# Nanobody designs against a PIN domain-containing protein

The target is a PIN domain-containing protein from Adlercreutzia equolifaciens.

Target sequence: MRVLVDTDVWLDVALGRDGHDASLAALYGCIDDGIVMTAAATTLRDAFTIASAADGCTIAYEMLERLMDLAEILPVDSIVCRSALQLRLSSYGDSIIAACARTESIDLVITRNTEPFLSLGIPASTPDEFIEKLGFTAIELGAL

Starting nanobody, numbered sequentially along the chain: EVQLVESGGGLVQAGGSLRLSCVASGITVSTYTLAWYRQPPGNERDWVATITPDEIYYADSVKGRFTVSRDNAKNTLYLQMNSLEPEDTATYYCWDNKNIIWGQGTLVTVSS

This is the structural model for those sequences.
Amino acid sequence: MRVLVDTDVWLDVALGRDGHDASLAALYGCIDDGIVMTAAATTLRDAFTIASAADGCTIAYEMLERLMDLAEILPVDSIVCRSALQLRLSSYGDSIIAACARTESIDLVITRNTEPFLSLGIPASTPDEFIEKLGFTAIELGAL
Amino acid sequence: EVQLVESGGGLVQAGGSLRLSCVASGITVSTYTLAWYRQPPGNERDWVATITPDEIYYADSVKGRFTVSRDNAKNTLYLQMNSLEPEDTATYYCWDNKNIIWGQGTLVTVSS
């Protein structure tokens, strides 16, 4: 099973944002169950920009190193970009992630905002929904 | 246990109509995100339509010809297929997005 983890899920964990526990549990669930995690190459740029603004450049590069250790990075080439252009989601970033999901045989997108992907027939779950399928709850993982 | 059982497939002439059913157990069709997919012979699975609690989405290739609906009393999702074309020939699957589960599928064959 191959999942595409959206930028906000990575940032929840890296920056301790609201939803940190559920996003962290989703990542651990992937590791425990041998689920392949992936990220779009544009997620690296977006995550760096936000993390650098919050915690500085050094911490942002350390975060990228960890992200790339955990996830296979999906290419964003001209074919993906043109496919994304045709999808016309309200965010071109979401369109790129959707195009990657189609091109790279992704079984599920893990994201805070499922609607854009569901509107294109791409399976998508929030971190909370995903960990319920794996049999975890945010309360149980918080107690660990 | 969550189960999805598709039915209503068969042989139909081009231009004809067919209604598929997906009977759900272990979930509630009114509050879940459910979808129809199809797999043409020898090809990869294609998206057909998705229904959320709030919205219904269609693939461009079926928009205007196919309609998704649900009967909450029977816990059943429907796919009404009109103006069928030979390229609509496929095994049609029901999908539950939350539980990440497929039905077993029902075969639709559209002849010229």

All structures and binding changes here are computed predictions, not measurements.

## Round 1: Y57S

Following Y57S, the nanobody is predicted to bind less tightly than the starting design. The binder's Tyr57, in CDR2, hydrogen-bonds to the target's Glu115 and packs against Glu115 and Ser119. Serine keeps a hydroxyl but loses the ring and most of the reach, and the complex has no reliable modelled arrangement. The starting design remains the running best.

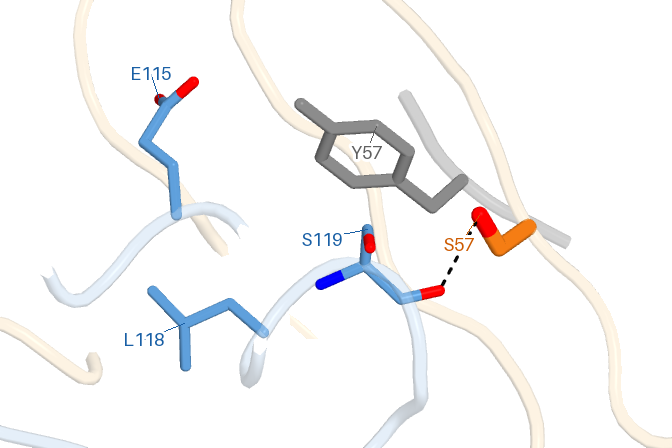
Y57S beside target residues Glu115, Leu118 and Ser119, with the old side chain gray, the new one orange and the target blue. Only one of the repeated predictions is pictured each time, with dashes for its possible hydrogen bonds; the text counts only contacts that most of the models share.

## Round 2: Y57F

For the Y57F variant, we'd expect weaker binding than the running best's. Phenylalanine keeps the ring but lacks the hydroxyl, and again the binder cannot be placed with confidence. In this background, the hydrogen bond to the target's Glu115 seems to matter. Tyr57 stays.

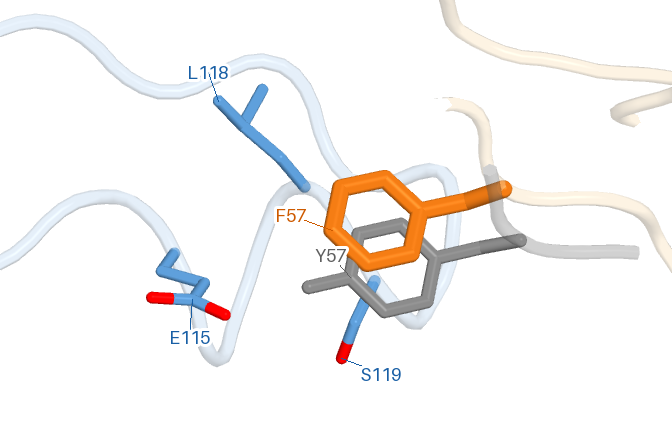
Y57F with target residues Glu115, Leu118 and Ser119.

## Round 3: K98H

The predicted affinity of the K98H variant comes out ahead of the running best's. In CDR3, Lys98 forms a salt bridge with the target's Glu132, whereas His98 packs against both Glu129 and Glu132. The binder's Ile100 gains contact with the target's Lys133, while Asn99 loses its backbone hydrogen bond to that residue. A compact ring may fit against this helix well enough to outweigh the lost polar interactions. K98H is carried forward.

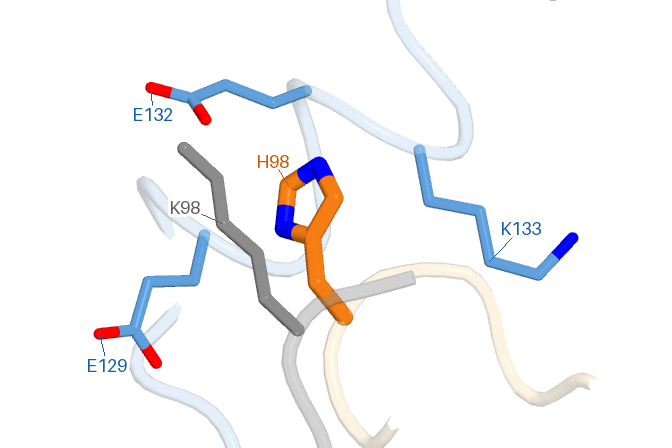
K98H with target residues Glu129, Glu132 and Lys133.

## Round 4: E55K

The predicted effect of E55K on binding is neutral. Glu55, in the binder's CDR2, has no consistent contact with the target, while Lys55 lies against the target's Glu115 and forms a salt bridge with it. The charges are complementary, and the contacts do not explain why this brings no gain. The edit is set aside.

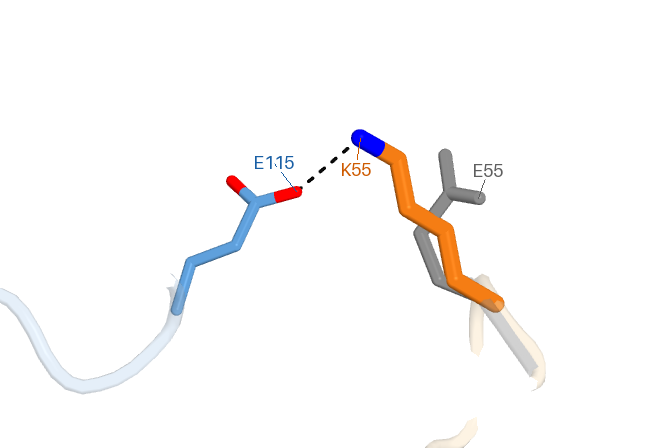
E55K with target residue Glu115.

## Round 5: I100V

Following I100V, the binder should, by prediction, hold the target about as tightly as the running best. Ile100 in CDR3 touches the target's Met1 and Lys133, and the shorter valine keeps only Met1. That extra reach appears to add little here. Ile100 is retained.

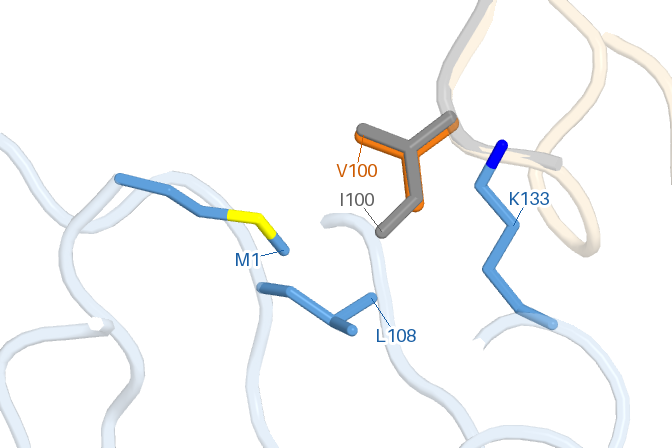
I100V with target residues Met1, Leu108 and Lys133.

## Round 6: Y32E and W95L

For the variant with Y32E and W95L, we'd expect much stronger binding than the running best's. In CDR1, Tyr32 makes no lasting contact, but Glu32 forms a salt bridge with the target's Lys133. In CDR3, Trp95 rests on the target's Pro123, which Leu95 only grazes.

The neighboring contacts change too. The binder's Asn97 now packs on Pro123, and His98 packs against and hydrogen-bonds to the target's Ser125. His98 gives up Glu132, and Ile100 gives up Lys133. The new charge pair may help, as may room for CDR3 to settle, but neither edit is tested alone, so the credit cannot be divided. Both are carried forward.

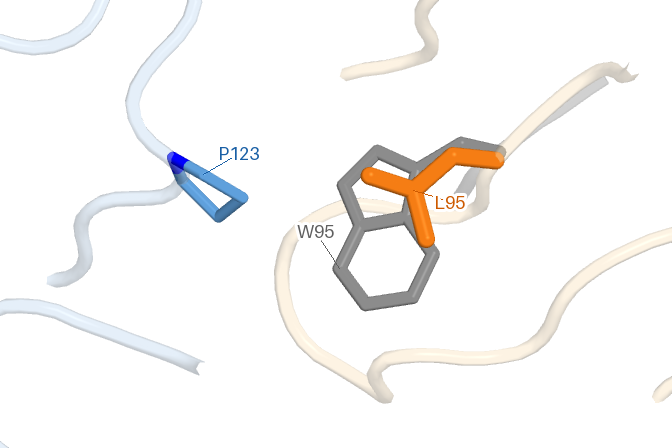
W95L with target residue Pro123.

## Round 7: E55K

Set against the new running best, the E55K variant comes out ahead in predicted affinity. As in round 4, a binder glutamate with no stable contact becomes a lysine that forms a salt bridge with the target's Glu115. The intervening edits may position the binder to profit from this pairing, though the contacts do not show how. An edit that is neutral in one background can be worth retrying in another. Lys55 is kept.

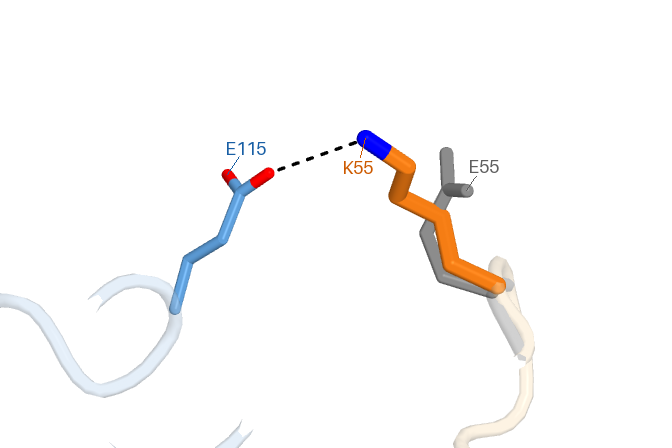
E55K with target residue Glu115.

## Round 8: N97H

N97H is computed to be strongly unfavorable for binding. The binder's Asn97, in CDR3, packs on the target's Pro123 and hydrogen-bonds to the backbone of Ala124. Histidine keeps the packing but loses the hydrogen bond, and the binder's Asn99 loses contact with the target's Lys133. The bulkier ring probably cannot present a polar atom where the small amide does. Asn97 stays.

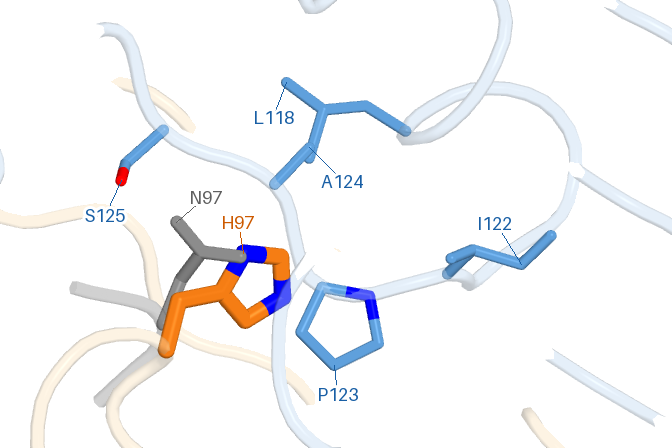
N97H with target residues Leu118, Ile122, Pro123, Ala124 and Ser125.

## Round 9: Y57G

Following Y57G, the nanobody is predicted to bind far less tightly. In the running best, Tyr57 lies across the target's Glu115, Leu118 and Ser119, now without its earlier hydrogen bond. Glycine removes that whole surface and makes the backbone more flexible, and no dependable binding geometry emerges. The edit is dropped.

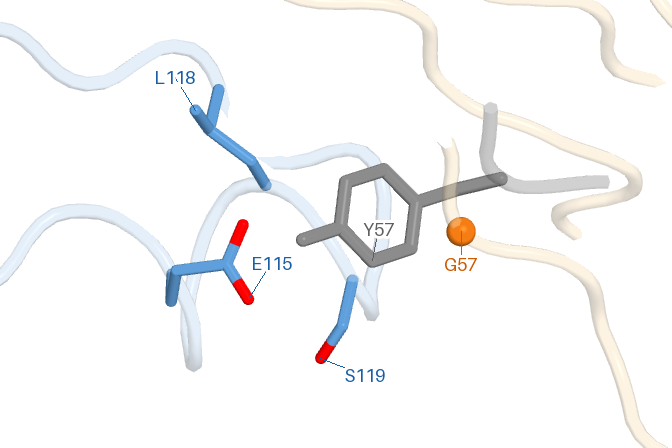
Y57G with target residues Glu115, Leu118 and Ser119.

## Round 10: N97V

For N97V, we'd expect binding to be much weaker than the running best's. Valine still touches the target's Pro123, but its side chain cannot hydrogen-bond to Ala124. The binder's His98 picks up a bond to that backbone instead, while Ile100 loses the target's Asp107 and Pro123. The replacement bond apparently does not make up for the disturbance along CDR3. Asn97 is retained.

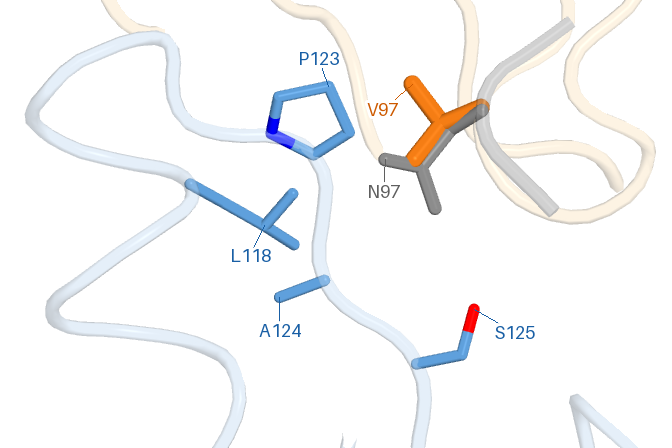
N97V with target residues Leu118, Pro123, Ala124 and Ser125.

## Round 11: Y57F

The modelled affinity of the Y57F variant comes out about even with the running best's. Phe57 keeps tyrosine's contacts with the target's Leu118 and Ser119 and loses Glu115, against which the binder's Lys55 now packs. The contrast with round 2 suggests that the hydroxyl is dispensable once Tyr57 no longer hydrogen-bonds to Glu115 and Lys55 engages that residue. With no gain, the running best is unchanged.

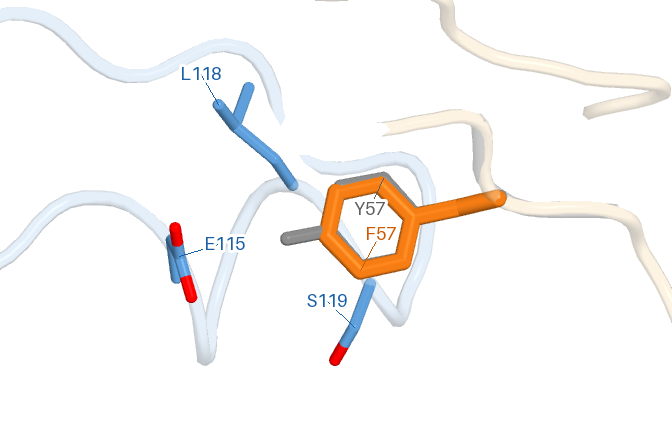
Y57F with target residues Glu115, Leu118 and Ser119.

## Round 12: N97Q

The predicted effect of N97Q on binding is strongly unfavorable. Glutamine preserves both the contact with the target's Pro123 and the hydrogen bond to the Ala124 backbone, and it also reaches Leu108. However, the binder's His98 no longer packs on the target's Ser125 and Glu129, and Asn99 loses Lys133. The extra methylene probably displaces the loop, so the hydrogen bond alone is not enough. The edit is dropped.

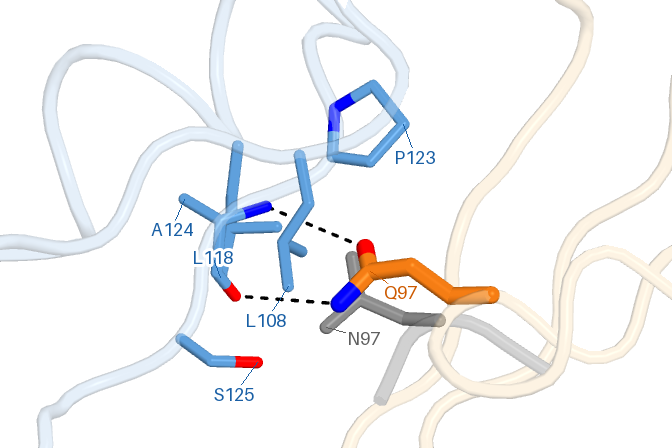
N97Q with target residues Leu108, Leu118, Pro123, Ala124 and Ser125.

## Round 13: Y57T

Following Y57T, the binder is expected to hold the target far less tightly. Its position on the target becomes uncertain, as with serine and glycine. A short, branched side chain probably cannot span the target's Glu115, Leu118 and Ser119 as a ring does. Tyr57 stays.

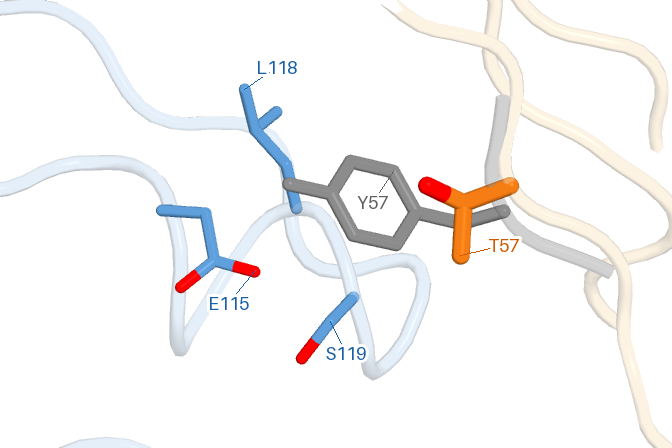
Y57T with target residues Glu115, Leu118 and Ser119.

## Round 14: N97A

For N97A, we'd expect much weaker binding than the running best's. Alanine removes the amide that bonds to the target's Ala124 backbone and offers less surface to Pro123, and the complex cannot be modelled convincingly. Taken with histidine, valine and glutamine, this suggests that position 97 needs both asparagine's polarity and its length. The edit is not kept.

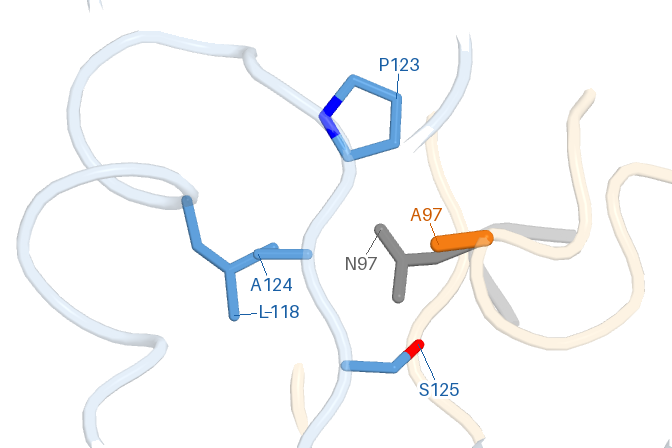
N97A with target residues Leu118, Pro123, Ala124 and Ser125.

## Round 15: N99R

The predicted affinity of the N99R variant comes out ahead of the running best's. Asn99 in CDR3 simply packs on the target's Lys133. Arg99 keeps that contact and adds a hydrogen bond to the lysine's backbone, and the binder's Glu32 now packs against Lys133 as well. Arginine does bring a positive charge close to another, but the added interactions seem to outweigh the repulsion, perhaps helped by the negative charge of Glu32. N99R is carried forward.

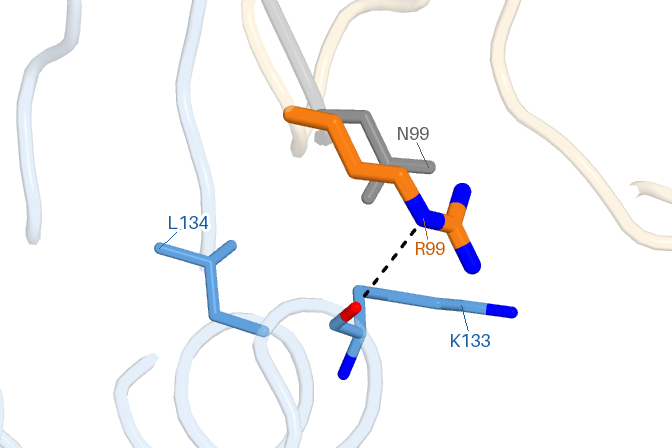
N99R with target residues Lys133 and Leu134.

## Round 16: Y57W

Y57W is computed to be roughly neutral for binding. Tryptophan covers the same target residues as tyrosine: Glu115, Leu118 and Ser119. The binder's Thr33 and Thr50 gain contact with Leu118, and Lys55 packs on Glu115, yet these additions bring no clear predicted benefit. The site appears to accept a larger ring without rewarding it. Tyr57 is retained.

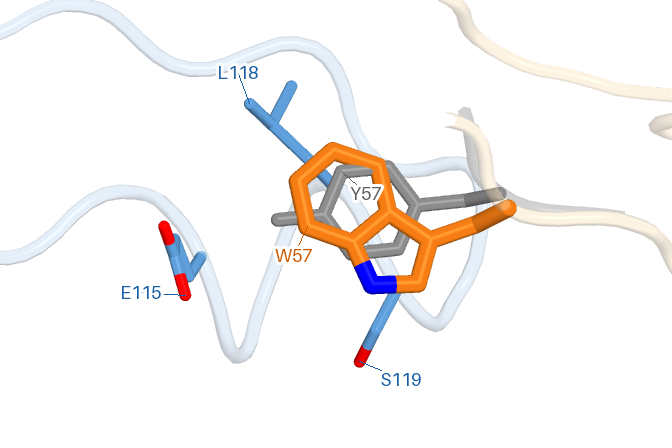
Y57W with target residues Glu115, Leu118 and Ser119.

## Round 17: E32Y and H98K

Following E32Y and H98K, the nanobody is predicted to bind far less tightly than the running best. Both edits restore starting residues, and the binder no longer has a well-defined placement. They remove Glu32, which packs against the target's Lys133 and forms a salt bridge with it, and His98, which hydrogen-bonds to Ser125 and lies against Ser125, Glu129 and Lys133. Losing an acid and adding a lysine near Arg99 and the target's Lys133 may also crowd positive charges together. The share of each edit is unknown, and neither is kept.

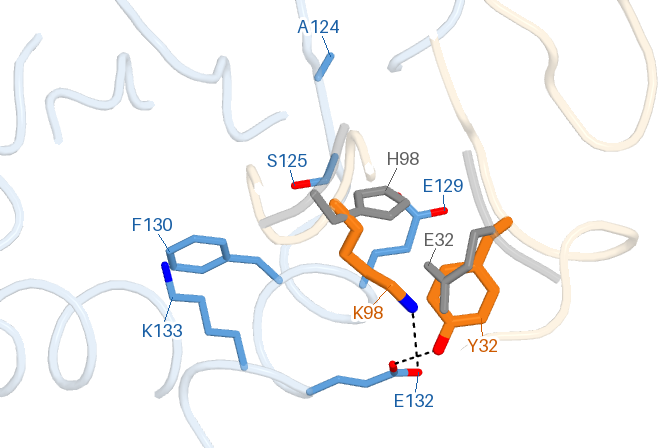
E32Y and H98K with target residues Ala124, Ser125, Glu129, Phe130, Glu132 and Lys133.

## The best design and what the target favors

The best design overall comes from round 15 and carries Y32E, E55K, W95L, K98H and N99R. It is predicted to bind far more strongly than the start, and its interface is modelled with confidence.

Final sequence: EVQLVESGGGLVQAGGSLRLSCVASGITVSTETLAWYRQPPGNERDWVATITPDKIYYADSVKGRFTVSRDNAKNTLYLQMNSLEPEDTATYYCLDNHRIIWGQGTLVTVSS

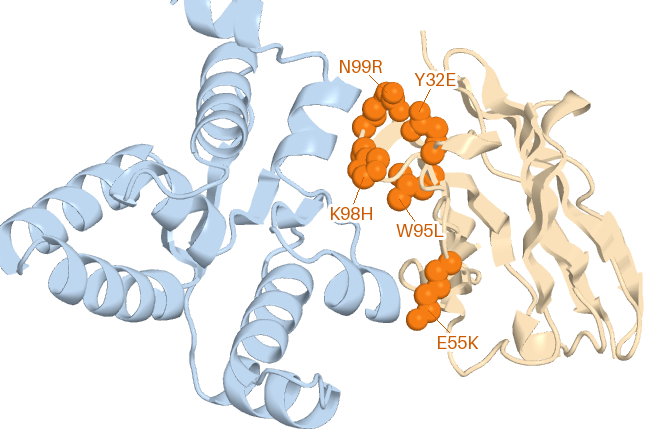
The final complex, with the target pale blue, the binder pale orange and side chains that differ from the start shown as orange spheres.

At the target's Glu115, Leu118 and Ser119, the predictions favor an aromatic residue at binder position 57 and, in the later background, a lysine at 55 to pair with Glu115. Tyrosine is the safest ring, since phenylalanine is tolerated only in the later background and tryptophan adds nothing. Nearby, the framework's Trp47 packs on the target's Ser119, Leu120 and Gly121, and Tyr37 hydrogen-bonds to the Gly121 backbone. Neither is varied, so their importance is untested.

Along the target's loop from Pro123 to Ser125, the predictions favor asparagine at binder position 97 and histidine at 98. The binder's Ile100 covers the target's Met1, Asp107, Leu108 and Pro123, though valine does about as well in an earlier background. Around the target's Lys133, they favor Arg99 for its backbone hydrogen bond and Glu32 as a charge partner, with the caveat that Glu32 is only introduced together with Leu95.

The predictions argue against small side chains at 57, against replacing Asn97 even with glutamine, and against reverting 32 and 98 together. They favor side chains that fit while preserving their neighbors' contacts, particularly along CDR3.